The target is a bacterial NAD-binding protein.

Target sequence: MIVALNIAAMSEALTPATKAGVNPDLVYQAIRGGLAGSTVLDAKAPMVMDRNFKPGFRIDLHIKDLANALDTSHGVGAQLPLTAAVMEMMQALRADGLGTADHSALACYYEKLAKVEVTR

Starting minibinder: SPMEEIREIIREVHPKNPLAAMAFRAFVLILRIVFGLPDERILELLREARRVYEEASKNTDPSDEEAQLAATRAAIENQAAQIMEAKREQEQ

Computed backbone of the complex, before any changes:
């Protein structure tokens, strides 16, 4: 759950920056080392910028983890709207054939909408 | 409340420049999720990012795509600088 949200936040930061003409590496260097998520960013932001989506951790498997988290929260009457949104994005990528790609390929959801590729 | 003001700042930007609004949403998300900052601190940083964006977009035509991209770049560069400063403060 937290890993997925960190990858989503990363993708939302890198994609508009790239679209605006800012080098996404500048944004990556600024956001890396945050207390809550630095290990994930250091593992995944270079993968996106270098267009390397060899897993890591497959989108197929991450969808199962998110589904389990949502089932648990619904069982106790809690809501996880950010987790649900990320799971829908990963489902869309799986429908596009990216189920066996690393979960950093979540960035591709944003890239398709913005019509840019996040590269350094 | 700080959360309501954060949402209002982003809503004010969206009609003028949807790409900049995306950048502001991402900035808030990074500060909250990656850096764990409270909404009061996020709002302070967002107000400064808005100030930079407004100054960069001042006297520009909303239909001038290059001017709007330049204003968005200025805002994103300022956001990155503010994140770097917030990061150094947490290390202190």
């Amino acid at each position: 759950m937290i890993v997925a949200l960190n990858i989503a936040a990363m993708s939302e930061a890198l994609t508009p920056a790239t679209k605006a003409g800012v080098n996404p590496d500048l944004v990556y260097q600024a956001i890396r080392g945050g207390l809550a998520g630095s290990t994930v960013l250091d593992a995944k932001a270079p993968m996106v910028m270098d267009r390397n989506f060899k897993p890591g951790f497959r989108i197929d498997l991450h969808i199962k983890d998110l589904a389990n988290a949502l089932d648990t929260s619904h069982g106790v009457g809690a809501q996880l709207p950010l987790t649900a949104a990320v799971m829908e994005m990963m489902q869309a990528l799986r429908a596009d054939g990216l189920g066996t790609a690393d979960h950093s390929a979540l960035a591709c959801y944003y890239e398709k909408l913005a019509k840019v590729e996040v590269t350094r | 409340s700080p959360m309501e003001e954060i949402r209002e700042i982003i809503r004010e930007v969206h009609p003028k420049n949807p790409l900049a609004a995306m950048a502001f949403r991402a900035f808030v998300l990074i500060l909250r999720i990656v850096f764990g900052l409270p909404d009061e601190r996020i709002l302070e940083l967002l107000r400064e990012a808005r100030r930079v964006y407004e100054e960069a977009s001042k006297n520009t035509d909303p239909s001038d795509e290059e001017a709007q991209l330049a204003a968005t770049r200025a805002a994103i560069e300022n956001q990155a600088a503010q994140i770097m400063e917030a990061k150094r403060e947490q290390e202190q």

All structures and outcomes here are computed, with each variant judged on its predicted interface and none measured in an experiment.

What happens when the binder takes F to S at position 35 and A to M at position 80?

Prediction: Predicted affinity decreases sharply, and the variant cannot be placed confidently on the target. Binder F35 rests against target I31 and G34, while binder A80 only grazes target L26 and A30. Serine may remove needed hydrophobic cover, or methionine may crowd the interface; the pair cannot separate these effects.

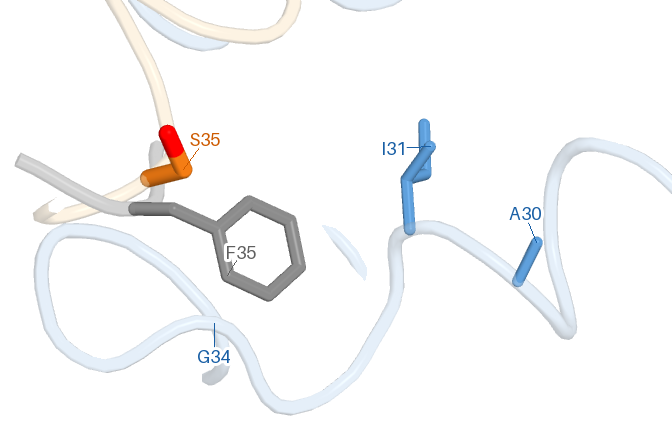
F to S at position 35, overlaid on the incumbent's pose, with the old side chain gray, the new one orange and target A30, I31 and G34 blue. Each close-up shows one of several predicted models, with close polar atoms joined by dashes; some don't hold up in repeat predictions, and the text doesn't count them.

How does the binder fare with I to K at position 76 and A to S at position 80?

Prediction: It is expected to be a much weaker binder, with no reliable bound arrangement. Binder I76 lies against target A17 and V22, whose nonpolar side chains cannot compensate a buried charge. Lysine is a plausible culprit, though the polar serine may contribute.

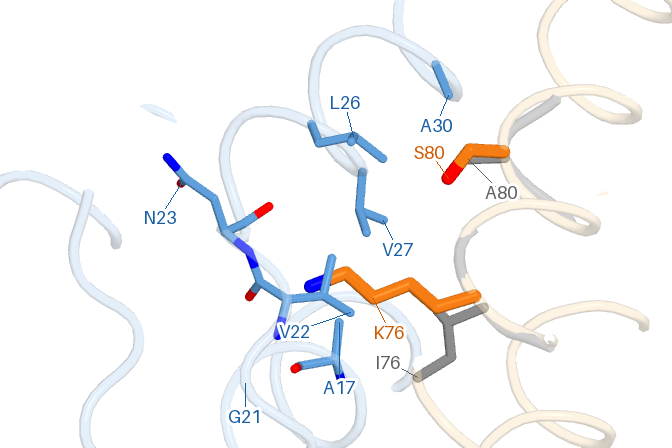
I to K at position 76 and A to S at position 80, overlaid on the incumbent's pose near target A17, V22, L26 and A30.

What does I to M at position 83 do?

Prediction: The modelled interface deteriorates severely. I83, on the binder's fourth helix, covers target A30 and I31, but with methionine the placement becomes uncertain. Both residues are hydrophobic, so shape or rigidity probably matters here.

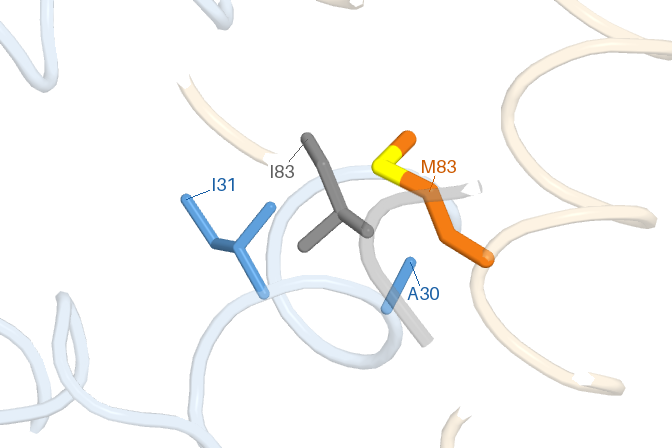
I to M at position 83, beside target A30 and I31.

What follows from T to N at position 72?

Prediction: A large predicted loss follows, leaving no dependable model of the complex. Binder T72 touches target A20. Asparagine lacks threonine's methyl group, and its amide may be a poor partner for alanine.

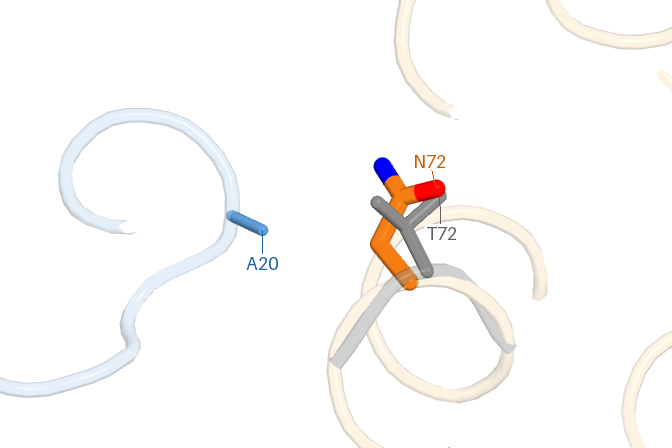
T to N at position 72, superimposed on the incumbent's pose beside target A20.

What if L to P at position 69 accompanies I to T at position 83?

Prediction: Predicted affinity is far lower, and the binding geometry is unresolved. Binder L69 only brushes target K19 and A20, but proline could disrupt the fourth helix. Threonine also offers target A30 and I31 less nonpolar surface, so either mutation could be responsible.

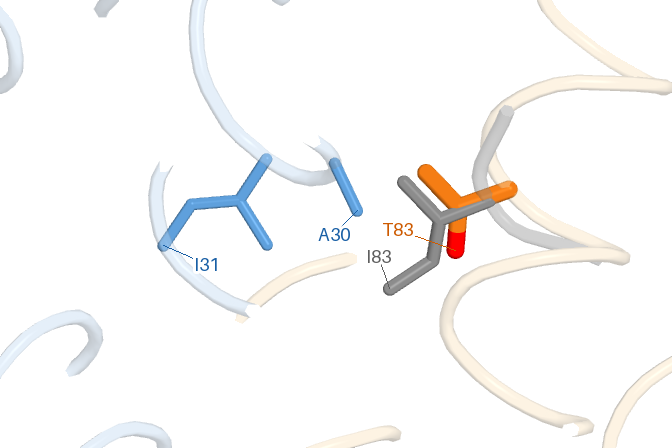
I to T at position 83, overlaid on the incumbent's pose with target A30 and I31.

How do M to W at position 22 and V to Q at position 34 affect the design?

Prediction: Together they bring a large predicted loss, with no trustworthy placement. On the binder's second helix, M22 meets target P16, while V34 touches target L41 and forms a backbone-to-backbone hydrogen bond with target A36. Tryptophan may be too bulky or glutamine too polar.

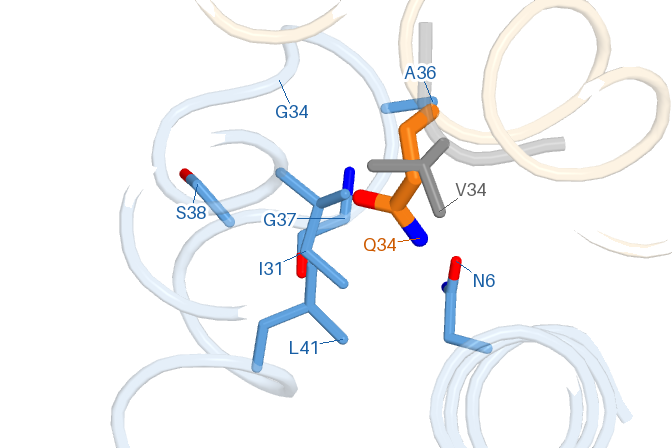
V to Q at position 34, overlaid on the incumbent's pose near target A36, G37 and L41.

What comes of I to F at position 76?

Prediction: Predicted affinity decreases steeply, and the complex is no longer well defined. Phenylalanine stays hydrophobic, but its ring may not fit where isoleucine meets target A17 and V22. Taken with the lysine variant, this suggests a need for a compact aliphatic side chain.

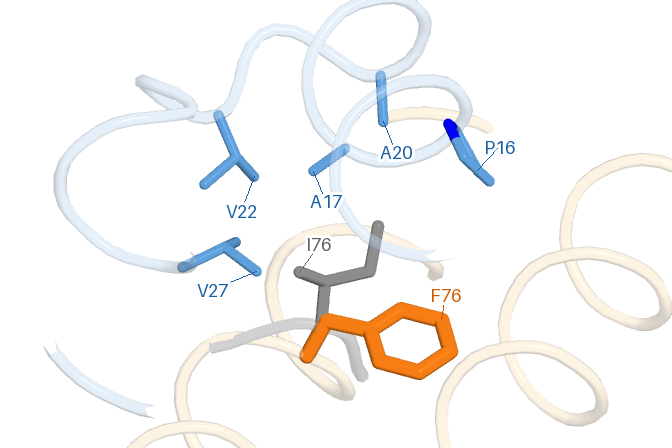
I to F at position 76, superimposed on the incumbent's pose among target P16, A17, A20, V22 and V27.

What is the effect of V to N at position 34?

Prediction: The variant is expected to be a far weaker binder, and its position on the target is uncertain. Asparagine retains the backbone atoms that bond to target A36, so the likelier problem is a polar amide where valine meets target L41. The same could apply to the earlier glutamine.

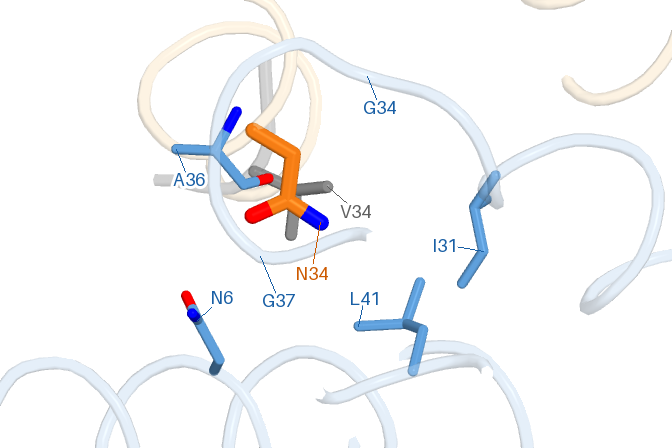
V to N at position 34, with target N6, I31, G34, A36, G37 and L41.

How does the design respond to I to F at position 83?

Prediction: Predicted affinity increases, and this variant replaces the starting design as the incumbent. Binder F83 contacts target A30 and I31 just as isoleucine does, so its partners alone do not explain the gain. A broad, rigid ring may cover them better than isoleucine, flexible methionine or small threonine.

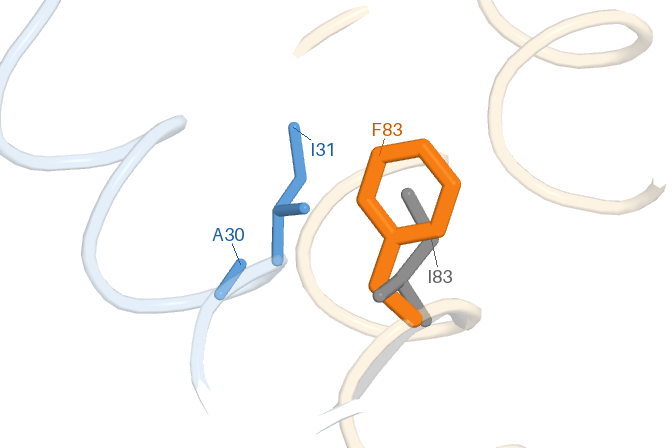
I to F at position 83, beside target A30 and I31.

With binder F83 in place, what do I to V at position 33 and R to M at position 73 do?

Prediction: The modelled interface deteriorates greatly, leaving no clear binding mode. Binder I33 reaches target L5 and N6, which shorter valine might miss. Binder R73 lies along target A20, G21 and V22 and hydrogen-bonds to the backbone of that alanine, a bond methionine's side chain cannot donate. Neither mutation is tested alone.

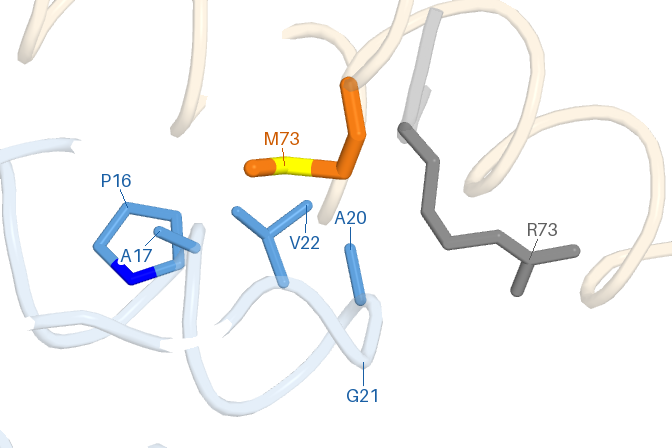
R to M at position 73, overlaid on the incumbent's pose near target A20, G21 and V22.

What about A to Y at position 80?

Prediction: Predicted affinity is much lower, and the variant has no settled placement. Binder A80 makes only glancing contact with target L26 and A30, yet the gap is probably too small for tyrosine. Light contact need not mean ample room.

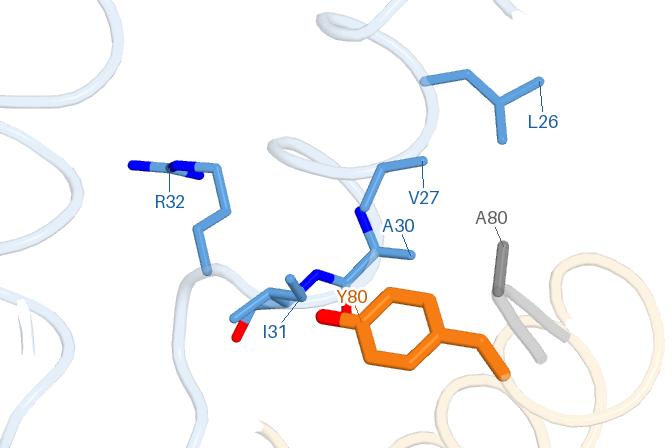
A to Y at position 80, superimposed on the incumbent's pose near target L26, V27 and A30.

What does I to F at position 30 bring?

Prediction: It brings a large predicted loss and an uncertain complex. Binder I30 fits among target A9, A13 and I31. An aromatic ring in this confined spot may push the helices apart.

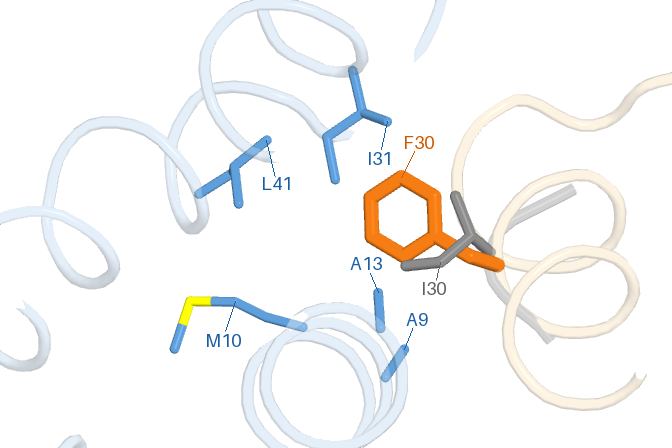
I to F at position 30, among target A9, M10, A13, I31 and L41.

How does A to M at position 26 fare?

Prediction: A much weaker binder is expected, with no reliable geometry. Binder A26 sits against target E12 and A13, where the helices likely approach too closely to admit a long side chain.

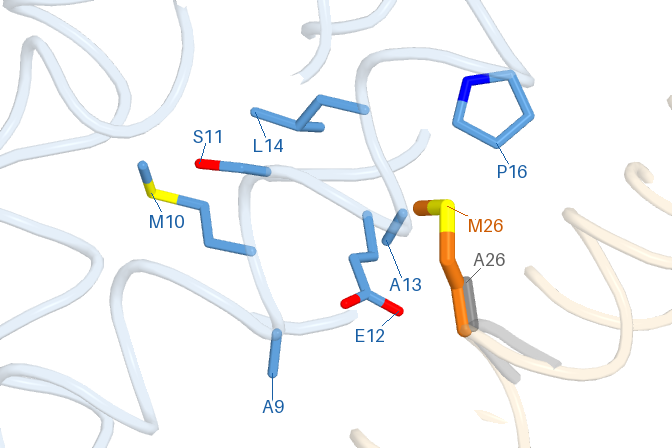
A to M at position 26, overlaid on the incumbent's pose near target A9, E12, A13 and P16.

What results from A to V at position 80 with K to R at position 87?

Prediction: The modelled interface improves, and both mutations join the incumbent. Binder V80 now rests on target V27, perhaps filling a gap too tight for methionine or tyrosine. Binder K87 hydrogen-bonds to the backbone of target Q29, A30 and R32; arginine keeps the Q29 bond and the contact with target G33. Elsewhere, binder M22 gains target T15, and binder L19 loses target A20. Neither mutation can be credited alone.

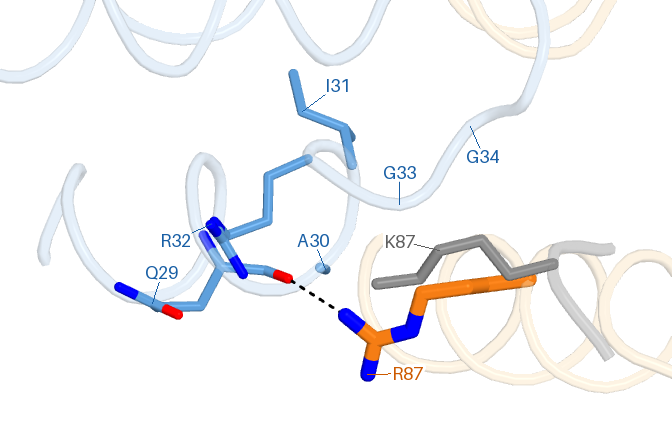
K to R at position 87, alongside target Q29, A30, R32 and G33.

How does a variant with F to M at position 83 and E to R at position 85 compare with the incumbent?

Prediction: Predicted affinity is far lower, and it is unclear how the variant would sit on the target. Binder F83 covers target A30 and I31, whereas binder E85 makes no consistent contact with the target. Methionine is the likelier cause, since it also brings a large predicted loss when it alone replaces isoleucine here, but the charge reversal at position 85 may contribute.

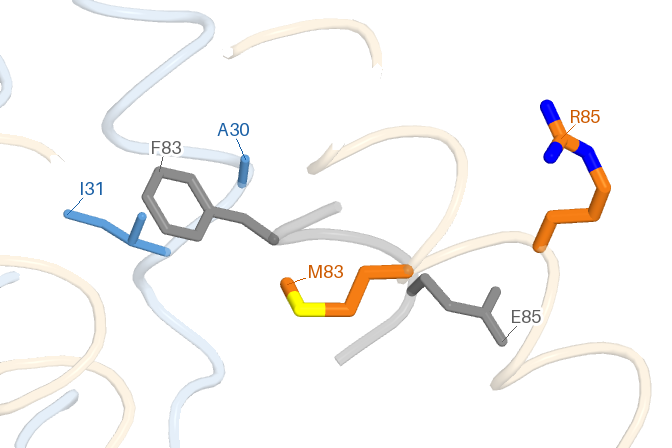
F to M at position 83 and E to R at position 85, overlaid on the incumbent's pose with target A30 and I31.

What happens with A to G at position 26?

Prediction: Predicted affinity is higher, and the mutation is kept. Glycine only skims target A9, E12 and A13, but binder R25 gains packing and a salt bridge with target E12, and binder M22 reaches target L113. Binder R87 loses its contact with target G33. Removing the methyl group may let the second helix settle closer, consistent with the loss predicted for methionine here.

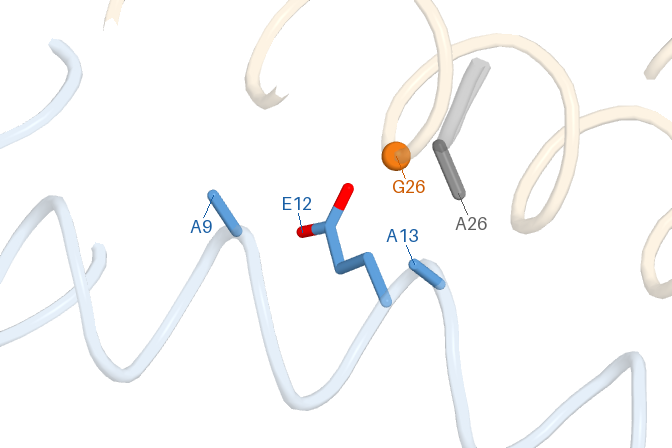
A to G at position 26, facing target A9, E12 and A13.

The best design overall carries G26, V80, F83 and R87. Its complex is confidently modelled, and its predicted affinity is far higher than the starting design's.

Final minibinder: SPMEEIREIIREVHPKNPLAAMAFRGFVLILRIVFGLPDERILELLREARRVYEEASKNTDPSDEEAQLAATRAAIENQVAQFMEARREQEQ

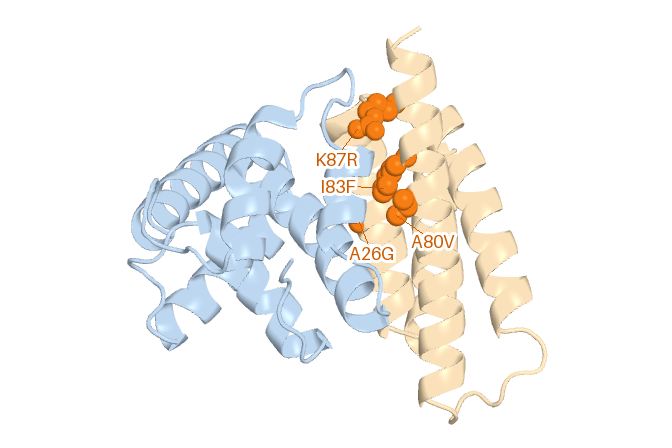
The whole final complex, with the target pale blue, the binder pale orange and side chains that differ from the start as orange spheres.

The predictions favor two binder helices presenting a closely fitted, mostly hydrophobic face. On the second helix, they favor a tiny residue at position 26, isoleucine at 30 against target A9, A13 and I31, and valine at 34, whose backbone bonds to target A36 and G37 in the final model. Binder M22, I33 and F35 extend this face, although each is changed only alongside another mutation.

On the fourth helix, they favor threonine at 72 against target A20, isoleucine at 76 against target P16, A17 and V22, and phenylalanine at 83 over target A30 and I31. Valine at 80, finally resting on target L26, is favored together with arginine at 87. Polar contacts border this surface: binder R25 pairs with target E12, while binder R73, R87 and Q90 hydrogen-bond to the target's backbone.

The predictions argue against bulky replacements at binder positions 26, 30, 76 and 80, asparagine at 34 or 72, and methionine at 83. Lysine at 76 and proline at 69 also look risky, on evidence from paired mutations. Hydrophobicity alone appears insufficient: the same I to F mutation is a predicted gain at 83 and a large predicted loss at 30 and 76.